# Reading a nanobody's interface with a YCII-related protein

The surface this nanobody covers on its target, a YCII-related domain-containing protein from Kribbella, is largely helical. One stretch mixes acidic side chains with alanine and isoleucine, and another presents proline, glutamine and alanine.

Target sequence: MSTPPRPGMESLTLILLSRPDNPPDLPEAESDAIQEAHLAFLDQQRANGVMGAAGPFRDQDDQTLRGLCVYRVGIEEARQYAAQDPAVQAGILIAEPLTWWFREGEIQLG

Starting nanobody: DVQLVESGGGLVQPGGSLRLSCAASGRLSDNAVMGWFRQAPGKEREFIGAIFWLNGIAYYAVSEKGRFTISRDNSKNTLYLQMNSLRPEDTAVYYCAARQNPSISGATSTVDYWGQGTLVTVSS

Computed backbone of the complex, before any changes:
Amino acid sequence: MSTPPRPGMESLTLILLSRPDNPPDLPEAESDAIQEAHLAFLDQQRANGVMGAAGPFRDQDDQTLRGLCVYRVGIEEARQYAAQDPAVQAGILIAEPLTWWFREGEIQLG
Amino acid sequence: DVQLVESGGGLVQPGGSLRLSCAASGRLSDNAVMGWFRQAPGKEREFIGAIFWLNGIAYYAVSEKGRFTISRDNSKNTLYLQMNSLRPEDTAVYYCAARQNPSISGATSTVDYWGQGTLVTVSS
């Protein structure tokens, strides 16, 4: 259950994608196939309108942090979408949902 | 406690099609991943593609995109591989594989069960 934001604030759900400590040892071709399926999944969430942005991190000190997805739905619904990500299902990525509050009008997702 | 039996292999002419089946006996978990591999003579076993058992989403090796389709039938506990536009280089023993619980909690993911394989020969 997500807490509604205070007056003057909006919220979005962030899905933080990270690498697990002990990732599965998959054949390279299978890992590549899962990566492709992951990107196709993200494209589908954009097309469905439930996700407004997604992208990889660069230059972060902690290289286990891999990327961020920004959802327009509440945290429990976003968690359910993220669980269907092929990279999450395969155990290559961990998805951590976060409710993010910000000042009304500061963020415009395309 | 899971047994995999492939069928449907045989001799086919170049450009032909073939559908392989893999019947699973025993219990597959909701988190199971089933897939297909192949091994040509003198080569290493090669990943073709796999399917998440719960929701039927499939993923494929880049080299096989467009010619091969993986599907499953939950009611028959059966995995399928539809192969089209077959070429002589597709000649191989095709193996069904299953992983029962590819947990994201850090467990090492390996194939838990292999079938015995079915031979596909693509030749004039």

Every structure and outcome here is a computational prediction, not a laboratory measurement. Residues are numbered sequentially along each chain, without an antibody scheme.

At the start, the binder's framework residue F47 rests against target A29 and E30, and its K65 forms a salt bridge with target E36. In the binding loops, F52 of CDR2 covers target P86, Q89 and A90, while Y59 of CDR2 and R99 of CDR3 converge on target E30. Each mutant is made from, and compared with, the best design so far, called the working design.

## Around the target's E30

Binder Y59 hydrogen-bonds to target E30 and lies against E30, A33 and I34, while binder R99 forms a salt bridge with that glutamate. How does a mutant with Y59->L and R99->N compare? It probably underperforms the working design. No reliable binding pose emerges. Leucine lacks the hydroxyl and asparagine the positive charge, so either loss could be responsible.

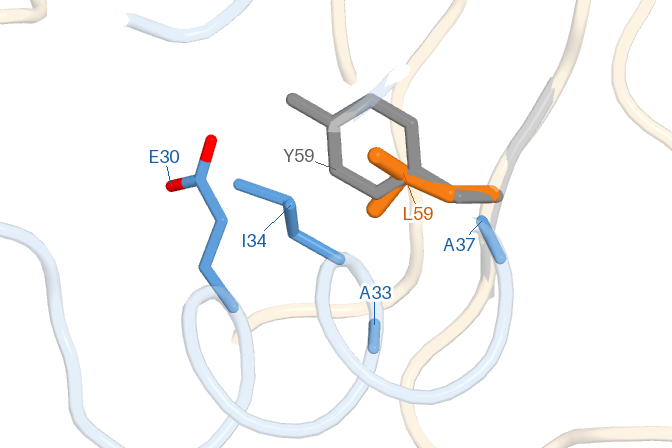
Y59->L laid onto the earlier pose, with the old side chain gray, the new one orange, and target E30, A33, I34 and A37 blue. Throughout, dashed lines are the polar contacts of just the one model drawn; a bond that most other predictions lack is treated as absent in the text.

How does binding shift if R99->D alone replaces the arginine paired with target E30? Predicted binding shifts downward, and the nanobody cannot be placed with confidence. Aspartate would bring a negative charge toward the glutamate, probably exchanging attraction for repulsion.

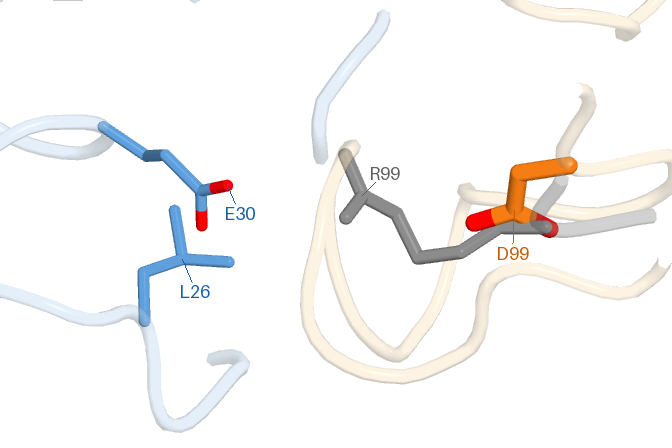
R99->D with target L26 and E30.

Binder S103, in CDR3, just grazes target G91. Does S103->D improve recognition when joined by Y59->N, which replaces the ring lying on target E30, A33 and I34? No, predicted recognition worsens. The pose is uncertain. Asparagine can form hydrogen bonds but may be too short to stand in for tyrosine, although the added acid could also contribute.

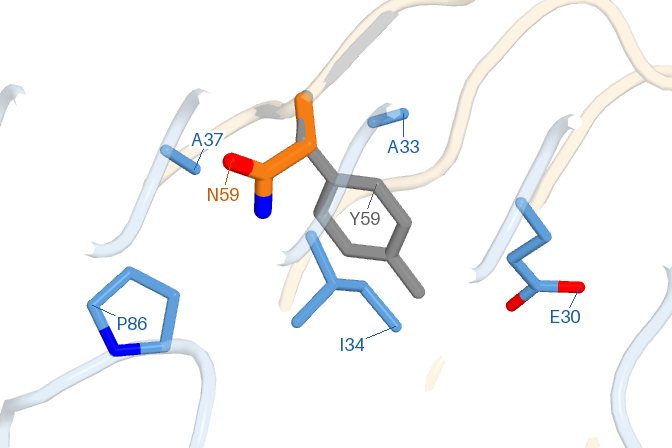
Y59->N laid onto the earlier pose, with target E30, A33, I34, A37 and P86.

## The binder's loops along the site

In CDR2, binder N55 makes only glancing contact with target Q84 and Q89. How does N55->S fare? It probably matches the working design, which stays unchanged. The serine hydrogen-bonds to target Q89, but an exposed hydrogen bond often gains little, since it replaces bonds to water.

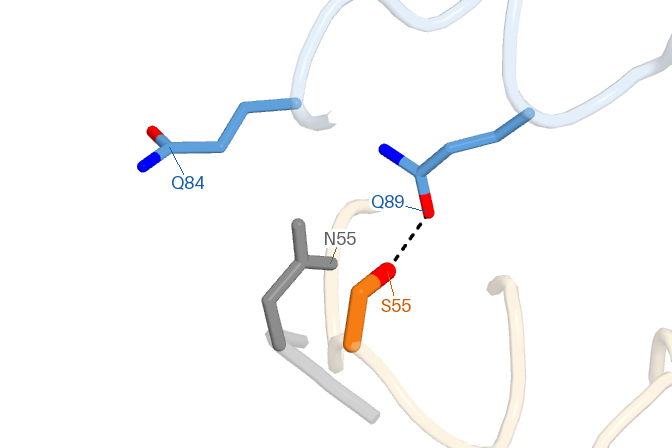
N55->S with target Q84 and Q89.

Binder S109, in CDR3, has no steady contact with the target. Which way, if any, does S109->N move binding? Predicted binding moves upward, and this mutant becomes the working design. The asparagine rests against D25, in a target loop. Its extra length probably spans a gap that serine leaves open.

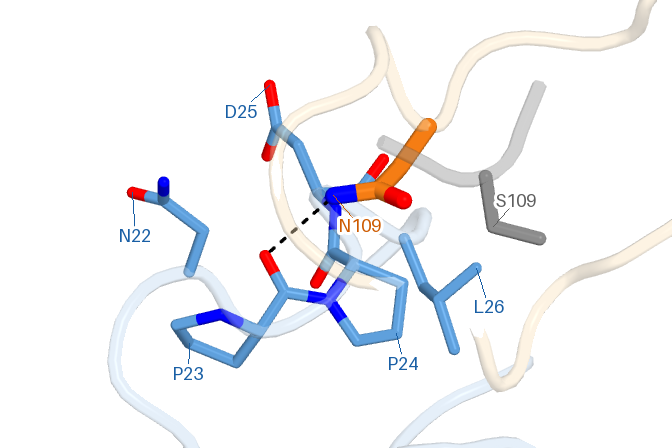
S109->N with target N22, P23, P24, D25 and L26.

Binder S103 now brushes target V88 and G91. Does S103->Y confer better recognition? No, predicted recognition becomes far worse. With no dependable pose, there are no contacts to explain it, but a large ring may not fit where serine just reaches the surface.

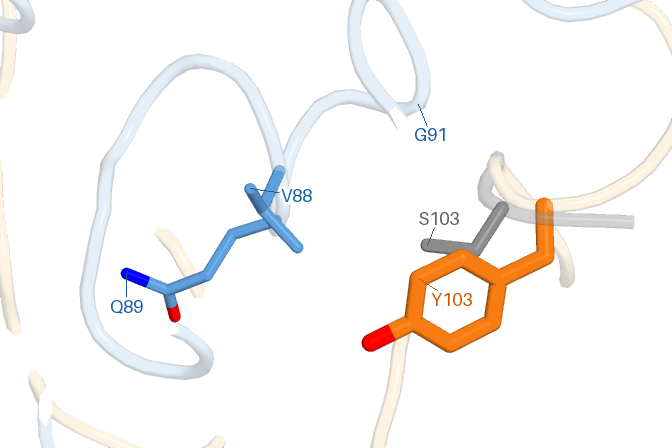
S103->Y laid onto the earlier pose, with target V88, Q89 and G91.

Binder V33, in CDR1, makes no lasting target contact, and P102, in CDR3, skims target Q89, A90 and G91. What do V33->I and P102->G do together? The mutant probably falls far short of the working design. Its placement is unresolved. Trading rigid proline for flexible glycine could loosen CDR3, or the larger isoleucine could disturb the binder's own packing.

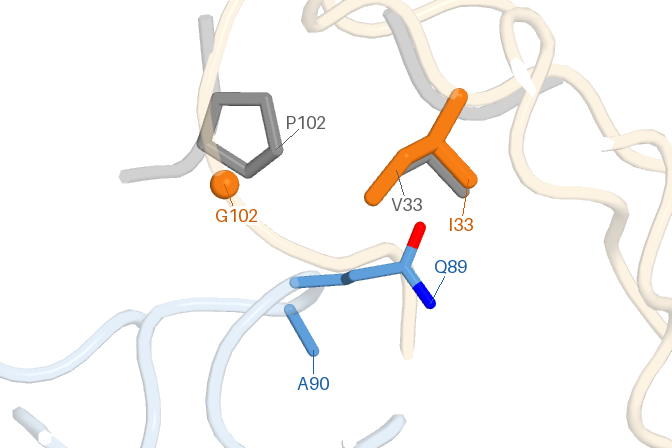
P102->G and V33->I laid onto the earlier pose, with target Q89 and A90.

P102->I replaces that same proline beside target Q89, A90 and G91, while N109->S removes the asparagine resting on target D25. How does binding respond? It is predicted to drop sharply, and no convincing pose is found. Returning to serine undoes an earlier gain, so any cost of losing proline's backbone restraint cannot be judged separately.

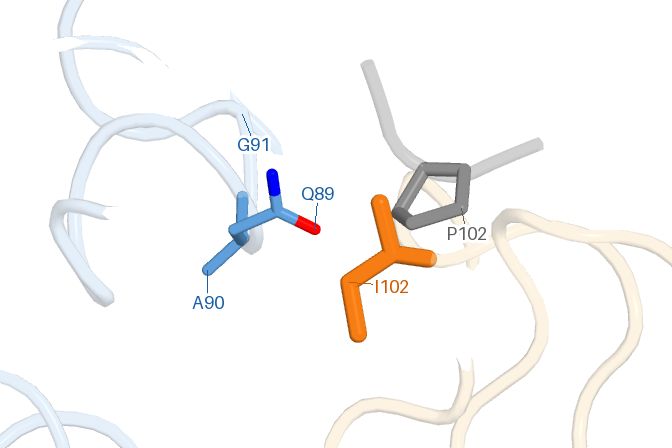
P102->I with target Q89, A90 and G91.

Binder Y59 and R99 still hold target E30 by a hydrogen bond and a salt bridge. Do Y59->V and R99->T improve recognition? No, it is predicted to worsen greatly. The complex has no trustworthy arrangement. Both replacements are short and branched, and probably neither reproduces the original bond to the glutamate.

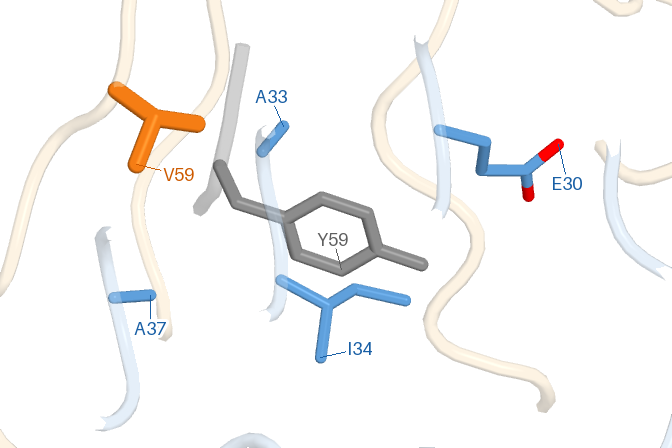
Y59->V with target E30, A33, I34 and A37.

## The patch at target Q89 and neighboring binder positions

In the working design, binder N55 now hydrogen-bonds to target Q89, which binder I57 touches only lightly. How does N55->S combined with I57->V compare? It probably outperforms the working design, and both substitutions are carried forward.

S55 keeps the hydrogen bond, and V57 settles against target Q89. Elsewhere, binder V62 meets target D32 and binder N109 reaches target L26, while the salt bridge from binder K65 to target E36 disappears. Smaller side chains may let the nanobody seat itself differently. N55->S alone makes little difference in the starting design, which points to the valine or to the combination.

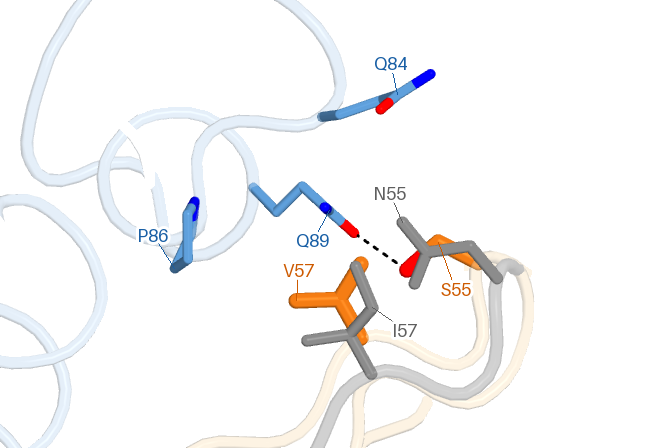
I57->V and N55->S with target Q84, P86 and Q89.

Binder S55 hydrogen-bonds to target Q89, and binder Y59 spans target E30, A33 and I34. How does binding shift with S55->D and Y59->V? Computed binding shifts downward, and the nanobody adopts a different pose. D55 still bonds to target Q89, but V59 retains only the contact with target A33. The lost tyrosine is the likelier cause, though the new charge may matter too.

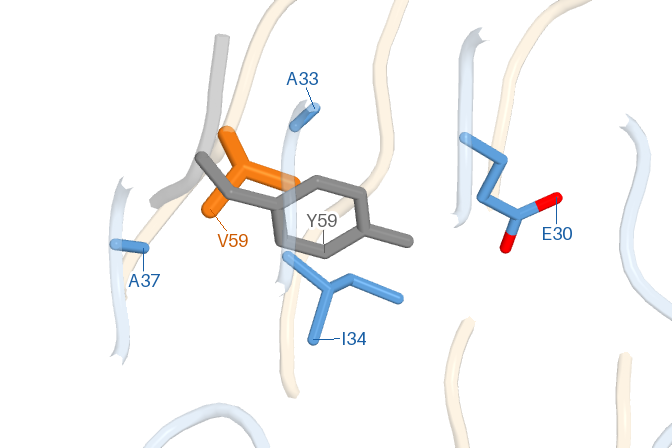
Y59->V with target E30, A33, I34 and A37.

Binder G106, in CDR3, has no regular partner on the target. Does G106->Q help recognition? No, predicted recognition worsens. Glutamine finds no steady partner either, yet the pose shifts. Binder V57 loses its packing against target Q89, and binder N109 against target L26, although the binder's K65 regains its salt bridge to target E36. Glycine may permit a loop shape that glutamine resists.

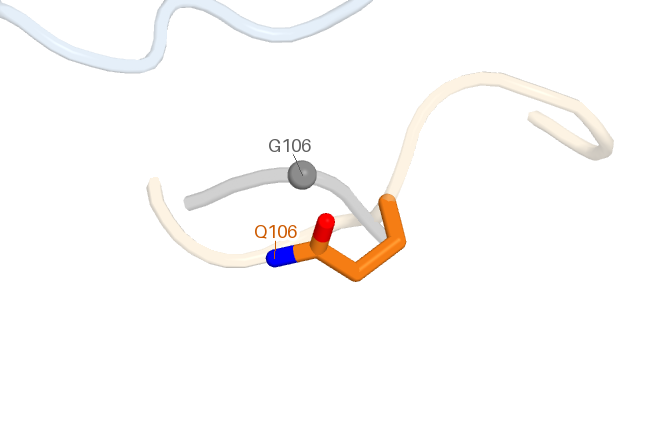
G106->Q, with no target residue close enough to draw.

Binder F52 covers target P86, Q89 and A90, while binder S103 now grazes target P24. How do F52->P and S103->A affect the design? The mutant probably underperforms the working design. In a shifted pose, P52 keeps only target Q89 and A103 brushes target G91. Binder V57 and N109 again lose their hold on target Q89 and L26. Losing the broad ring over a partly nonpolar patch is a plausible cause, but it is not tested alone.

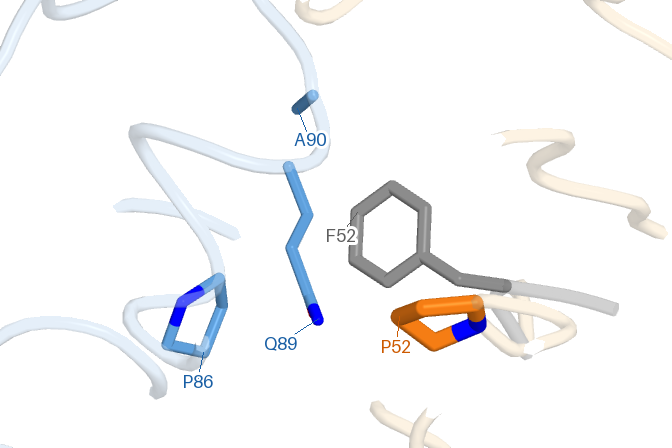
F52->P with target P86, Q89 and A90.

Binder S55 and V57 both engage target Q89, by hydrogen bonding and packing respectively. What happens to binding with S55->L and V57->Q? It is predicted to fall steeply, leaving no reliable pose. Leucine's side chain cannot hydrogen-bond, and both replacements add bulk where there may be little room.

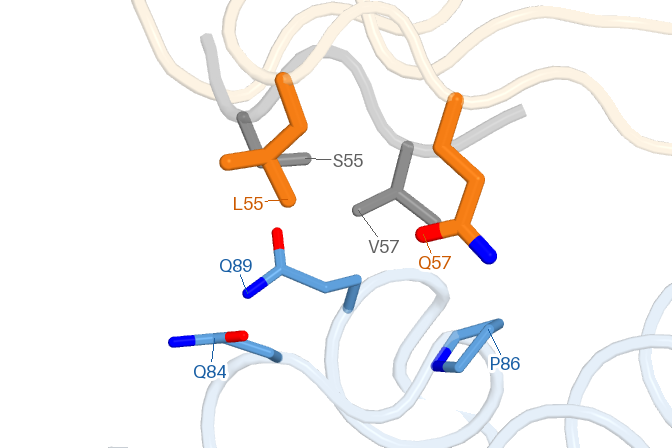
V57->Q and S55->L with target Q84, P86 and Q89.

## The acidic helix and the binder's surrounding loops

Binder R99 pairs with target E30, whereas A107, also in CDR3, makes no consistent contact. Do R99->S and A107->S improve recognition? No, modelled recognition is far worse. The nanobody's position is left uncertain. Loss of the salt bridge would fit the other mutants lacking R99, though an effect from position 107 cannot be excluded.

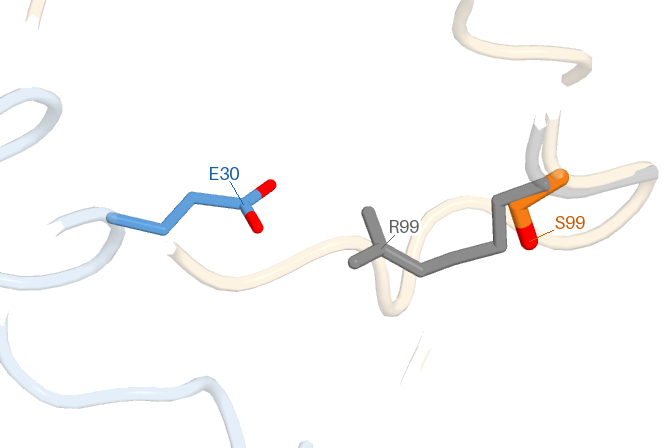
R99->S laid onto the earlier pose, with target E30.

Y59->W enlarges the ring lying on target E30, A33 and I34, and R99->T replaces the arginine bridging to E30. How does this pair compare? It probably performs far below the working design, and no clear pose emerges. An aromatic ring at 59 apparently is not enough when the arginine is gone. Whether tryptophan would be tolerated alone remains open.

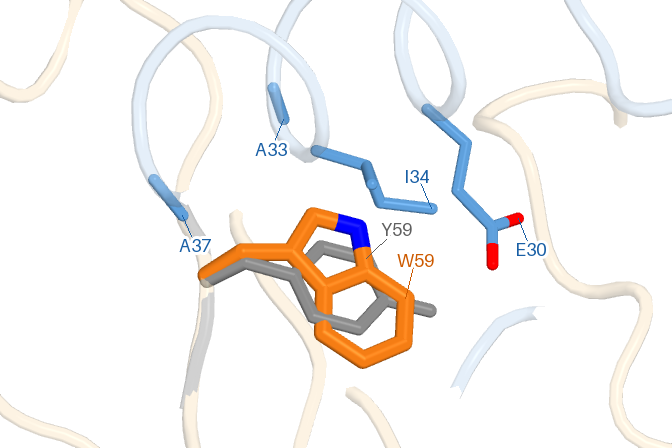
Y59->W laid onto the earlier pose, with target E30, A33, I34 and A37.

Binder A32, in CDR1, has no steady target contact. Does binding shift with A32->S? It is predicted to shift downward. The serine has no steady contact either, so the interface contacts do not explain this result.

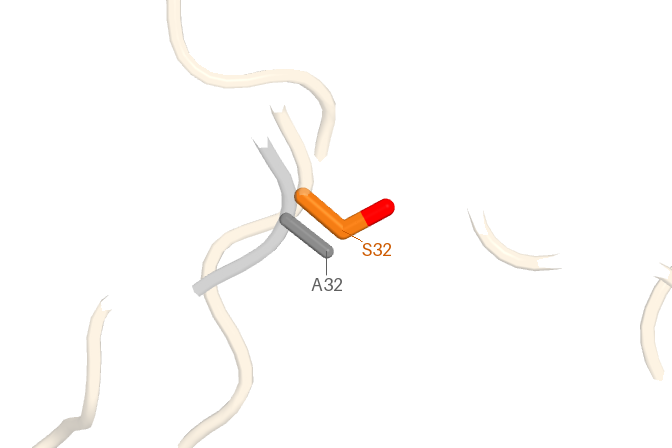
A32->S, with no target residue close enough to draw.

Neither A107 nor V111 in the binder's CDR3 consistently reaches the target. Do A107->V and V111->F improve recognition? Yes, predicted recognition improves, and both enter the working design.

F111 lies against target E30, while V107 just brushes target D25. Binder S103 and T108 gain packing against target P24 and P27 respectively, and binder N109 loses target L26. The phenyl ring may cover the glutamate's nonpolar stem as CDR3 settles along the target loop, but neither substitution can take sole credit.

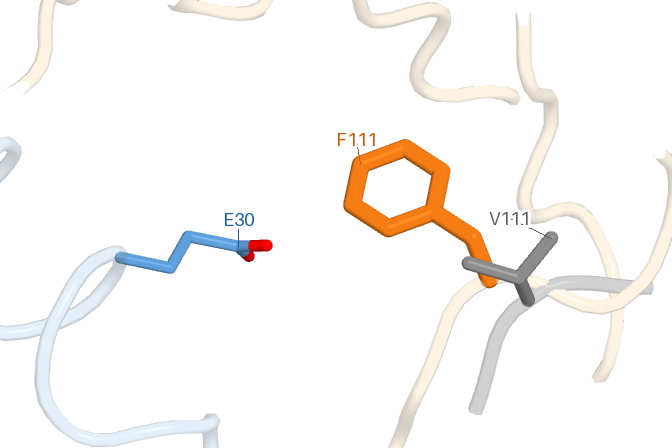
V111->F with target E30.

Binder P102 and G106 both lack steady target contacts in this working design. How does a mutant with P102->G and G106->S fare? It probably underperforms by a wide margin, and it cannot be placed reliably. Proline restricts the backbone and glycine allows unusual turns, so either change could upset the shape of CDR3.

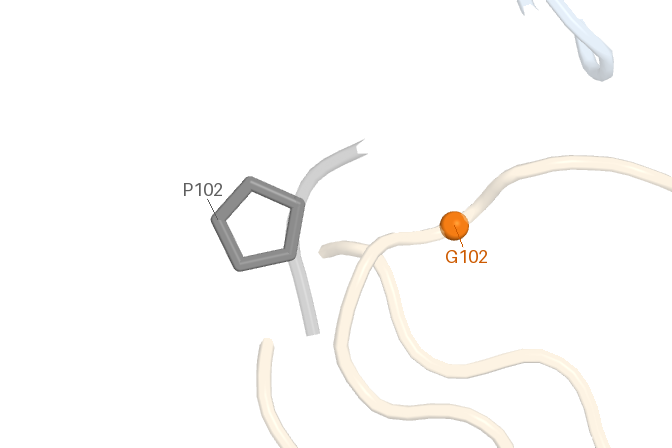
P102->G laid onto the earlier pose, with no target residue close enough to draw.

## The whole interface

The best design overall carries N55->S, I57->V, A107->V, S109->N and V111->F. It is predicted to be far better than the start, and its interface is modelled with confidence.

Its sequence: DVQLVESGGGLVQPGGSLRLSCAASGRLSDNAVMGWFRQAPGKEREFIGAIFWLSGVAYYAVSEKGRFTISRDNSKNTLYLQMNSLRPEDTAVYYCAARQNPSISGVTNTFDYWGQGTLVTVSS

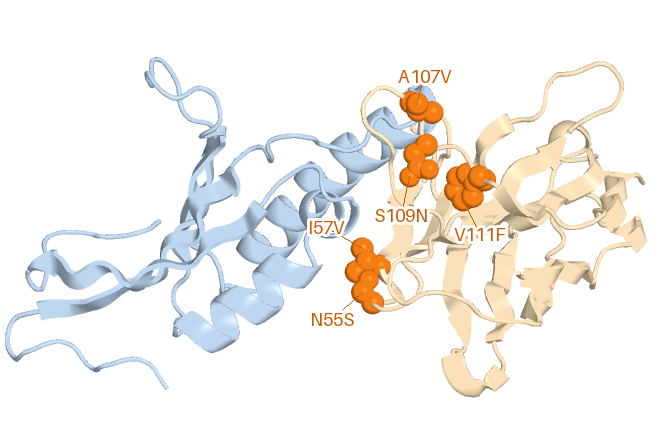
The final complex, with the target pale blue, the binder pale orange, and side chains that differ from the start as orange spheres.

The predictions favor a binder built around target E30. That means a long, positive arginine at binder position 99 and a tyrosine at 59, which hydrogen-bonds to the glutamate while covering target A33 and I34. Binder F47 and F111 add aromatic packing around the same glutamate, and binder V62 meets target D32. The salt bridge from binder K65 appears dispensable.

At the target's P86, Q89 and A90, the favored arrangement is the binder's aromatic F52 with compact neighbors: S55 hydrogen-bonds to target Q89, and V57 rests, in the final model, against target P86. Along the target loop, modest polar side chains fit. Binder S103 lies against target P24, binder T108 hydrogen-bonds to target D25 and touches P27, and binder N109 pairs backbone to backbone with target D25.

The predictions argue against an acid at binder position 99, a bulky ring at 103, glutamine at 106 and serine at 32. From paired substitutions, and so less certainly, they also discourage replacing binder F52, Y59 or P102, or putting leucine and glutamine at 55 and 57. They favor keeping the proline and glycine of CDR3, which probably shape the loop even without steady contacts of their own.